Mutating a minibinder against dephospho-CoA kinase

The target was dephospho-CoA kinase, with this sequence: MRLIAIVGMPGAGKTEASEFLVKKGFQFIRLGQLTLDEVKKRGLKPTEENERPIRESIRREHGMDAFATLNFPKIDKLIKKGDVVIDGLYSWEEYLAFKKKYPGITVVAIYASPKTRYERLGNRQWDKKKDPKMKNRSYTKEEAASRDRAQLENLHSGPPIAMADFTIVNECSLRDLQKTIEEILKMVG

The starting minibinder had this sequence: SKEEKLKAEFEKGYKKLTPKQKEGFEFKVKHNKGFTPEFELELVAAIGQLPEEEIEAHMKRVKKLQ

Modelled complex:
Amino acid sequence: MRLIAIVGMPGAGKTEASEFLVKKGFQFIRLGQLTLDEVKKRGLKPTEENERPIRESIRREHGMDAFATLNFPKIDKLIKKGDVVIDGLYSWEEYLAFKKKYPGITVVAIYASPKTRYERLGNRQWDKKKDPKMKNRSYTKEEAASRDRAQLENLHSGPPIAMADFTIVNECSLRDLQKTIEEILKMVG
Amino acid sequence: SKEEKLKAEFEKGYKKLTPKQKEGFEFKVKHNKGFTPEFELELVAAIGQLPEEEIEAHMKRVKKLQ
């Protein structure tokens, strides 16, 4: 049984990596589902405006590692059935909680340069529609950089990426990403 | 040039690292492939924020896997 957490900045390729693992038979868990479940329970729409106060309330009540510890019962159930891939590990406190609870957990960082990530994030929205009339069709380099800085400084996201057990530089093809993941799987069991 | 600026920023950050932090950085470079100068600059900054005992523990874990 393999327990893998995928970490990285937006646009680095985490979705592609986790989807590949699911295709290979890994079960999937998103730590932030706790927030979405509470939004739904309260009859609210799943928007950032509604989600953010709930995320903040959860961390205020249960600590900066809340999204790790509150998911442990669900993860314990899943690992009895087989391999598990975790999405949504952001903070150093969450990293430490996972390493303490599951000493065999493997943390895999997916890295891409800011230039590559911002190009990917911009192109995704533009490819959705041939001629979109979206409110916010621009995703400026400055806005992306500001959001990266806030994530690193406010959520302490740098240390989990730096201390990942494996780091994948995802600047090339999807096939290269998948091949590197397969090599990692051979090492972890 | 852009490459010269990146190298200068890297050298500046690297000099601030403790010997154990430098060991951790070199360990990461040695046990991974394809690191770019941009990632190495980010790695130096993140390692500089970490206690030496966490770096030591990390190296022991990775050696066990590889």

All structures and outcomes here were computed by a structure prediction model, not measured, and real binding may differ.

The first design carried Asn32→Leu, and predicted affinity decreased relative to the starting binder, which served as the baseline. Asn32, in the loop after the binder's second helix, had hydrogen-bonded to the backbone of Thr167 in a target strand. Leucine is similar in size but has no amide to make that bond, a likely reason for the loss. The model could not place this variant reliably, so its new contacts were unknown.

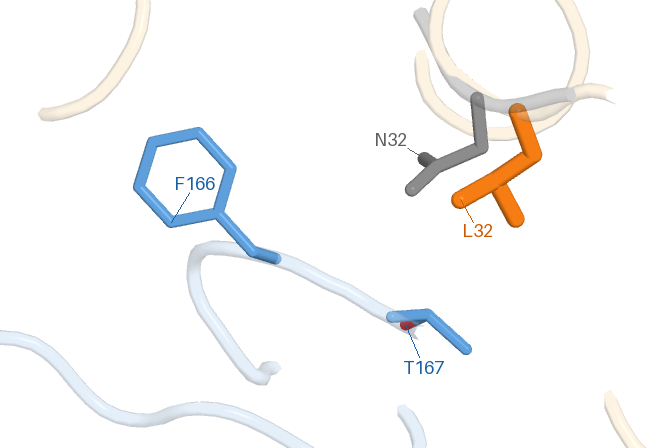
Asn32→Leu near target Phe166 and Thr167, overlaid on the baseline pose, with the old side chain in gray, the new one in orange and target residues in blue. Throughout, dashed lines are the polar contacts of just the one model drawn; the description keeps to bonds found in a majority of the models.

Lys28→Thr/Glu38→Leu/Leu43→Arg/Val62→Ile was predicted to be severely damaging. In the baseline, Lys28 hydrogen-bonded to the backbone of target Ala162 and Ala164, Glu38 grazed target Tyr111, Leu43 rested on Ala162, and Val62 lay against target Asp165. Shortening the lysine or putting a charge in place of the leucine could each have been costly, but with simultaneous mutations and no dependable pose, the blame could not be assigned.

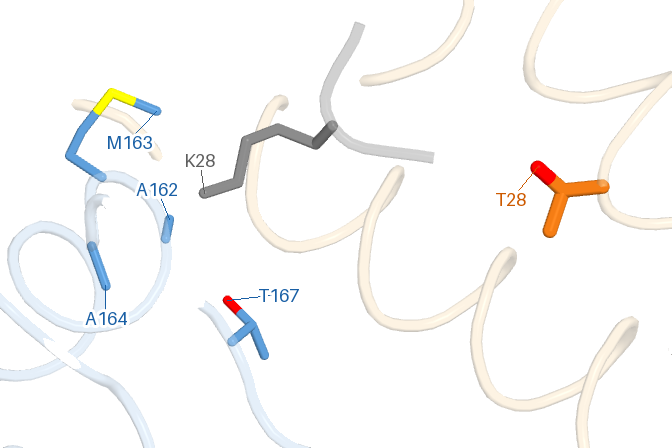
Lys28→Thr superimposed on the baseline pose, beside target Ala162, Met163, Ala164 and Thr167.

With Lys28→Ser alone, computed binding went down. From the binder's second helix, lysine had extended its charged amine to the target backbone at Ala162 and Ala164, where carbonyl oxygens can accept hydrogen bonds. Serine can also donate such a bond, but was probably too short to reach. Its position in the complex remained uncertain.

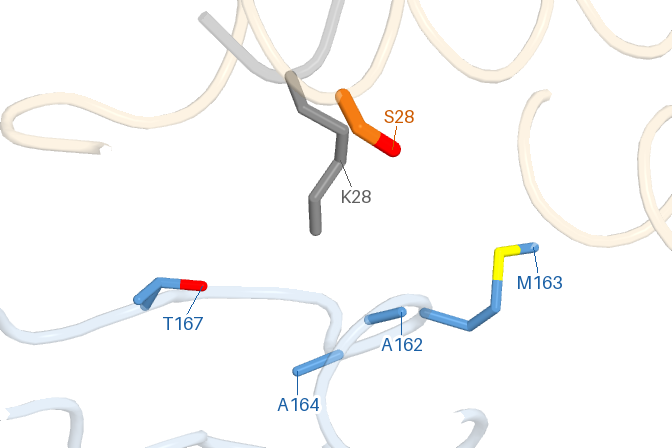
Lys28→Ser with target residues Ala162 to Ala164 and Thr167.

Glu38→Lys lowered predicted affinity. This glutamate, in the binder's third helix, had only brushed target Tyr111, and the variant had no well-defined binding mode. The charge reversal may have mattered, but so faint a contact did not explain the result.

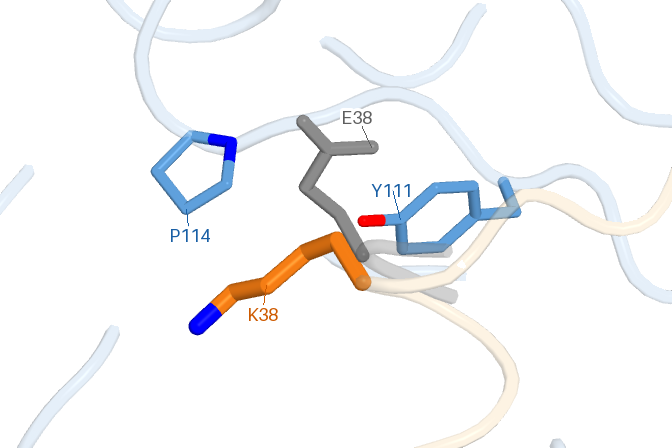
Glu38→Lys near target Tyr111 and Pro114.

The next design, Lys28→Ile, was predicted to be damaging. Isoleucine offers branched hydrocarbon with no donor for the backbone of target Ala162 and Ala164. The model found no convincing placement, and the result suggested that nonpolar bulk could not stand in for lysine's polar tip.

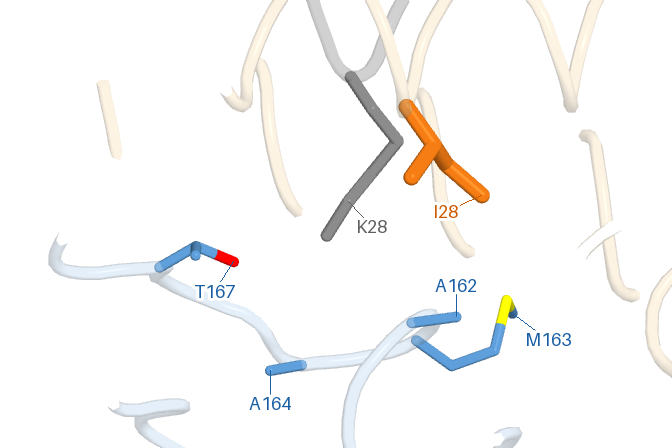
Lys28→Ile alongside target Ala162, Met163, Ala164 and Thr167.

Computed binding fell steeply with Lys28→Glu. Glutamate keeps much of lysine's length, but its carboxylate accepts hydrogen bonds instead of donating them. Facing the carbonyls of target Ala162 and Ala164, it would be expected to repel its neighbors. That remained an inference, since the pose was unreliable.

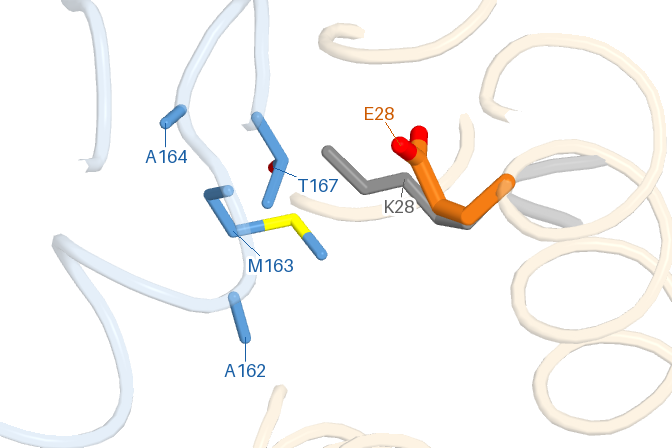
Lys28→Glu laid onto the baseline pose, with target Ala162 to Ala164 and Thr167.

For Glu54→Arg, predicted affinity decreased. Glu54, in the binder's fourth helix, had lain against target Trp92. Arginine often stacks well on tryptophan, yet here no clear complex emerged. Its greater size or opposite charge may have been unsuitable, though the old contact could not distinguish these possibilities.

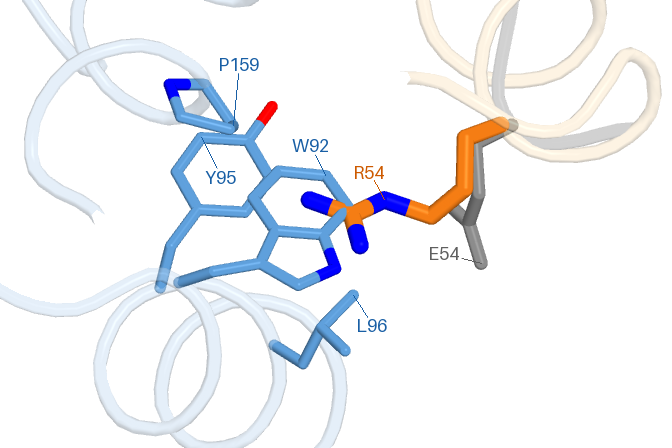
Arg in place of Glu54, overlaid on the baseline pose near target Trp92, Tyr95, Leu96 and Pro159.

Arg61→Glu was predicted to be highly damaging. Also in the fourth helix, Arg61 had formed a salt bridge with target Asp165, hydrogen-bonded to target Tyr95 and leaned on target Lys99 despite their shared positive charge. Glutamate might have suited Lys99, but would have set one negative charge against another at Asp165. Although the variant could not be positioned with confidence, the outcome suggested that pairing with Asp165 mattered more.

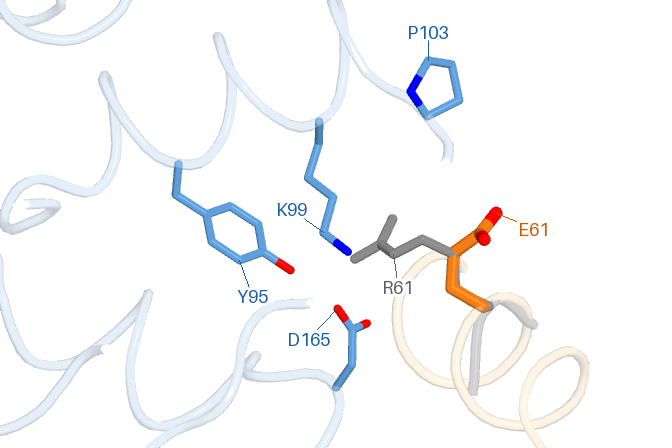
Arg61→Glu superimposed on the baseline pose, among target Tyr95, Lys99, Pro103 and Asp165.

Lys28→Tyr sharply reduced computed binding and left the pose unresolved. Tyrosine has a hydroxyl donor, but on a rigid, bulky ring that probably could not follow lysine's path to target Ala162 and Ala164. Serine, isoleucine, glutamate and tyrosine all lacked the combination of flexible reach and positive charge that this position appeared to need. None of the mutations so far was carried forward.

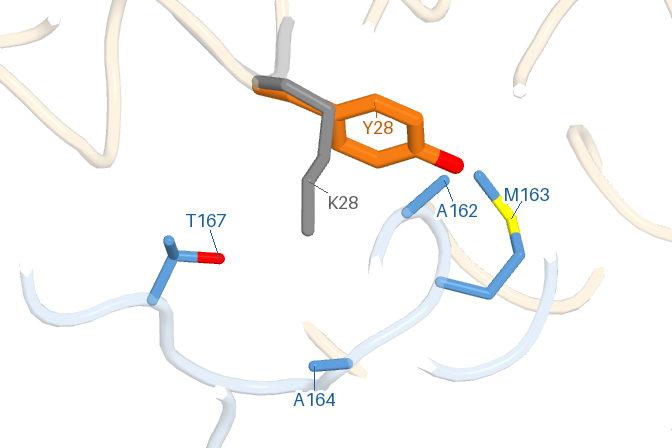
Lys28→Tyr laid onto the baseline pose beside target Ala162, Met163, Ala164 and Thr167.

Glu42→Phe was predicted to be advantageous and became the new baseline. Glu42, in the binder's third helix, had both touched and hydrogen-bonded to target Tyr111. Phenylalanine gave up the hydrogen bond but stayed against Tyr111 and also reached target Leu152, Gly158 and Ile161. This patch is largely nonpolar, so covering it with an aromatic ring was probably worth more than the polar bond, especially as a carboxylate is costly to strip of water.

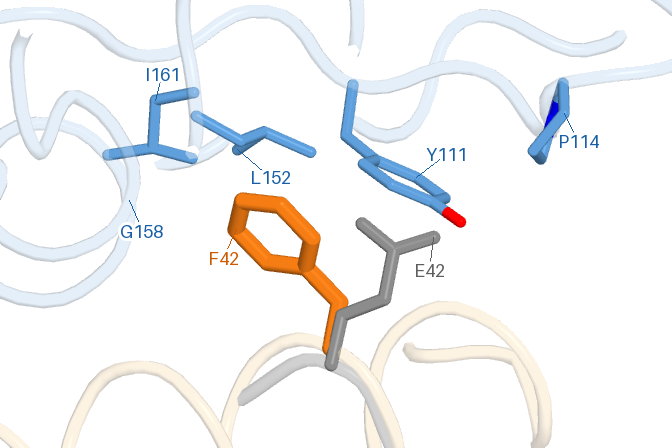
Glu42→Phe among target Tyr111, Pro114, Leu152, Gly158 and Ile161.

With Leu50→Val added, predicted affinity increased greatly, and this design took over as the baseline. In the loop between the binder's third and fourth helices, valine touched the same target residues as leucine had: Trp92, Pro159 and Met163. The differences lay nearby, where binder Ile47 now met Met163, Pro51 met Trp92, and Glu54 reached target Leu96. The smaller side chain apparently let this whole stretch settle closer to the target, showing why the neighbors of a mutation deserve inspection too.

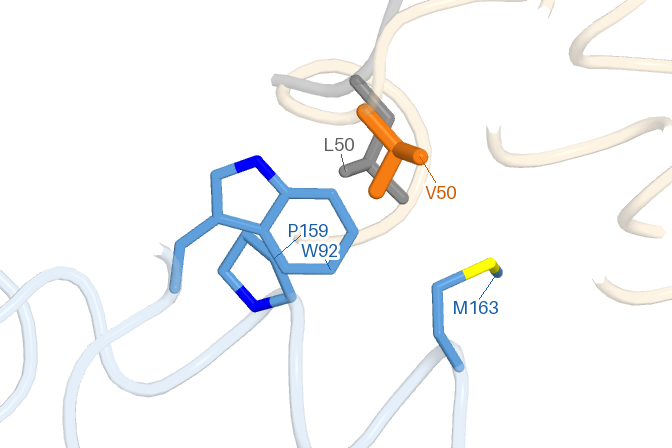
Leu50→Val with target Trp92, Pro159 and Met163.

Phe39→His was predicted to be tolerated, with essentially no change, and the baseline stayed as it was. Phe39, in the third helix, had sat against target Tyr111 and Thr167. Histidine kept the Tyr111 contact, lost the one with Thr167, and showed a backbone hydrogen bond with Tyr111. The gain and loss may have roughly canceled, with either flat ring able to serve here.

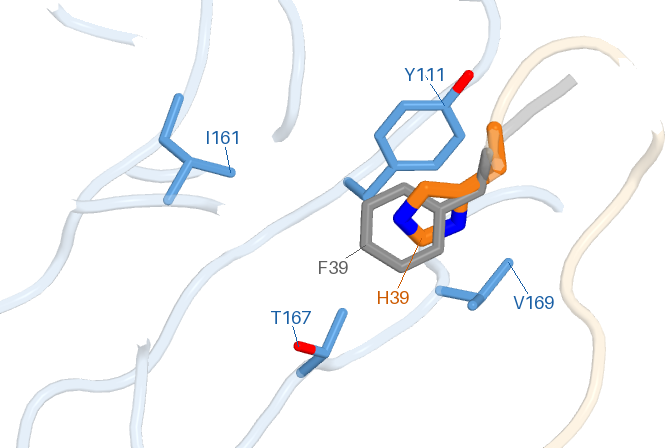
Phe39→His near target Tyr111, Ile161, Thr167 and Val169.

Computed binding stayed about level with His31→Asn, which was not kept. Neither side chain at this position in the binder's second helix made a consistent contact with the target, so exchanging one polar group for another presumably left the interface undisturbed.

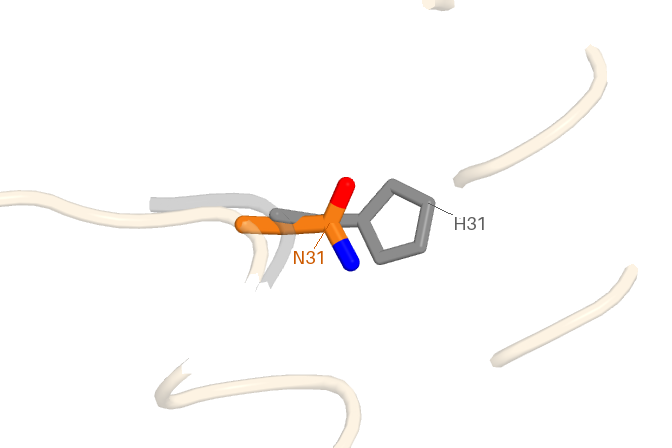
His31→Asn, with no target residue near enough to be shown.

Glu52→Asp left predicted affinity roughly unchanged and was also set aside. The mutation shortened a side chain in the fourth helix while preserving its charge, and neither form engaged the target steadily. Neighboring binder Pro51 lost its contact with target Trp92, which suggested that this contact was not decisive by itself.

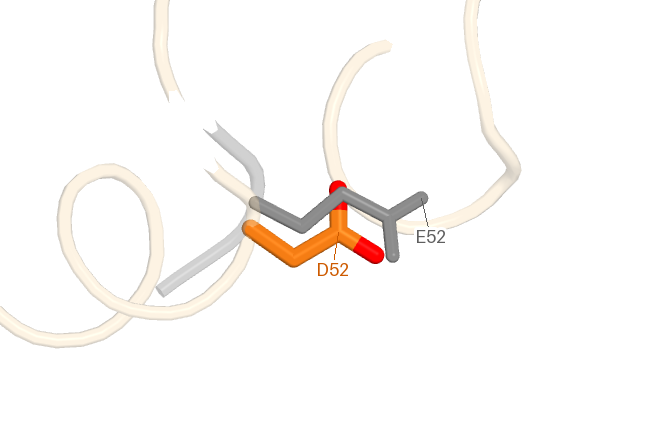
Glu52→Asp, with no target residue within drawing distance.

Gly13→Ala/Phe39→His/Ala45→Arg/Ala57→Lys raised computed binding, and the whole set entered the baseline. Binder positions 13, 45 and 57, in the first, third and fourth helices, had no lasting target contact before or after. His39 again kept Tyr111 and gave up Thr167. Elsewhere, binder Glu38 came to rest on target Pro114, while Arg61 stopped leaning on target Lys99. Since Phe39→His alone had been neutral, the gain probably required at least one of the other mutations. Alanine favors helices more than glycine does, and the added positive charges might have helped indirectly, but the contacts did not settle the cause.

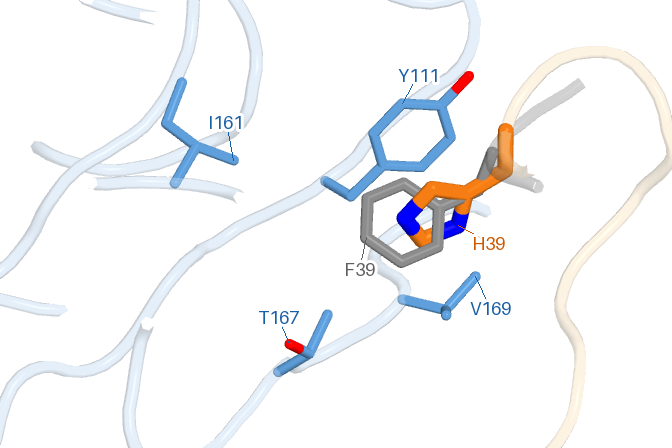
Phe39→His in the combined design, with target Tyr111, Ile161, Thr167 and Val169.

Val50→Met caused a large decrease in predicted affinity and was dropped. Methionine still touched target Trp92, Pro159 and Met163, but the neighboring contacts that had arrived with valine vanished: binder Ile47 left Met163, Pro51 left Trp92, and Glu54 left Leu96. Renewed contacts of binder Phe42 with Gly158 and Arg61 with Lys99 did not compensate. Like leucine, the longer methionine seemed to prop this part of the binder away from the target.

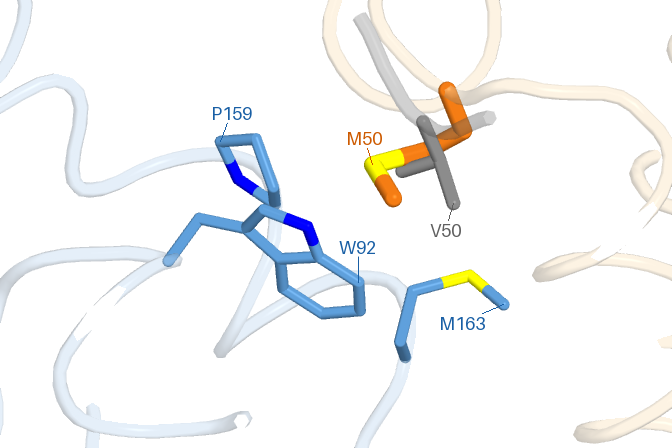
Val50→Met beside target Trp92, Pro159 and Met163.

His58→Lys was predicted to be strongly damaging, so histidine stayed. From the fourth helix, His58 had lain on target Met163 and hydrogen-bonded to its backbone. Lysine preserved both interactions and added a hydrogen bond to the backbone of target Ala164 and a salt bridge with Asp165, while binder Lys28 gained a hydrogen bond to Thr167. However, binder Ile47 lost Met163, and Leu65 lifted off Asp165 and Phe166. The new polar bonds, which must compete with water, apparently could not repay the lost packing.

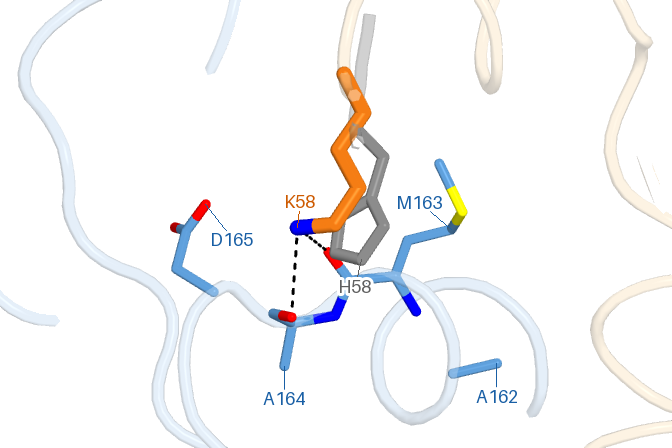
His58→Lys with target Ala162, Met163, Ala164 and Asp165.

With Ile55→Lys, computed binding went down sharply, and the mutation was not retained. Ile55, in the fourth helix, had joined binder Ile47, Val50 and His58 around target Met163. No trustworthy pose was obtained for the variant, but putting a charge into this mostly nonpolar cluster plausibly disrupted it.

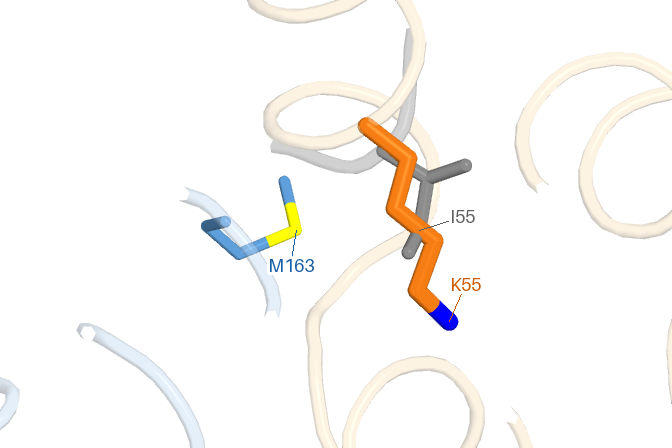
Ile55→Lys next to target Met163.

The best design overall carried Gly13→Ala/Phe39→His/Glu42→Phe/Ala45→Arg/Leu50→Val/Ala57→Lys. Its predicted affinity was far above that of the start, and its interface was modeled with confidence. Its sequence was: SKEEKLKAEFEKAYKKLTPKQKEGFEFKVKHNKGFTPEHELFLVRAIGQVPEEEIEKHMKRVKKLQ

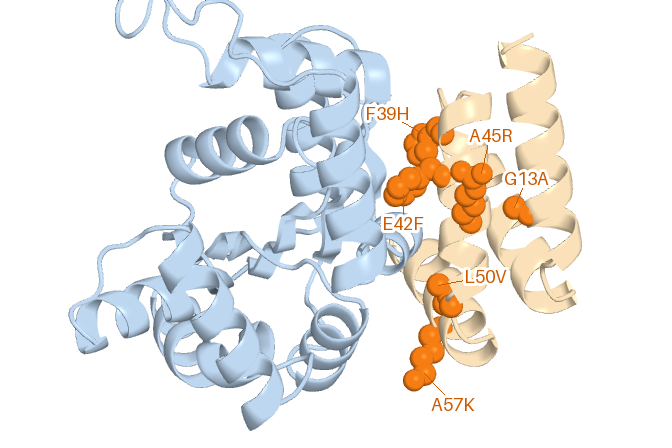
The final complex, with the target in pale blue, the binder in pale orange and the side chains that differ from the start as orange spheres.

The predictions favored close nonpolar packing on this target. At binder position 50 they preferred compact valine against target Trp92, Pro159 and Met163, with Ile47 and Ile55 helping to enclose Met163. At position 42 they preferred an aromatic ring, which in the final model lay on target Met9, Leu152 and Ile161. Position 39 accepted either phenylalanine or histidine against target Tyr111.

Among polar residues, they favored Lys28 reaching the target backbone at Ala162 and Ala164, His58 bonding to the backbone of Met163, and Arg61 pairing with Asp165. Asparagine was preferred to leucine at position 32, although its bond to Thr167 was not among the final contacts. The changes they disfavored were longer side chains at 50, the tested replacements of Lys28, charge reversals at 38, 54 and 61, and lysine at 55 or 58, even where it brought extra polar bonds.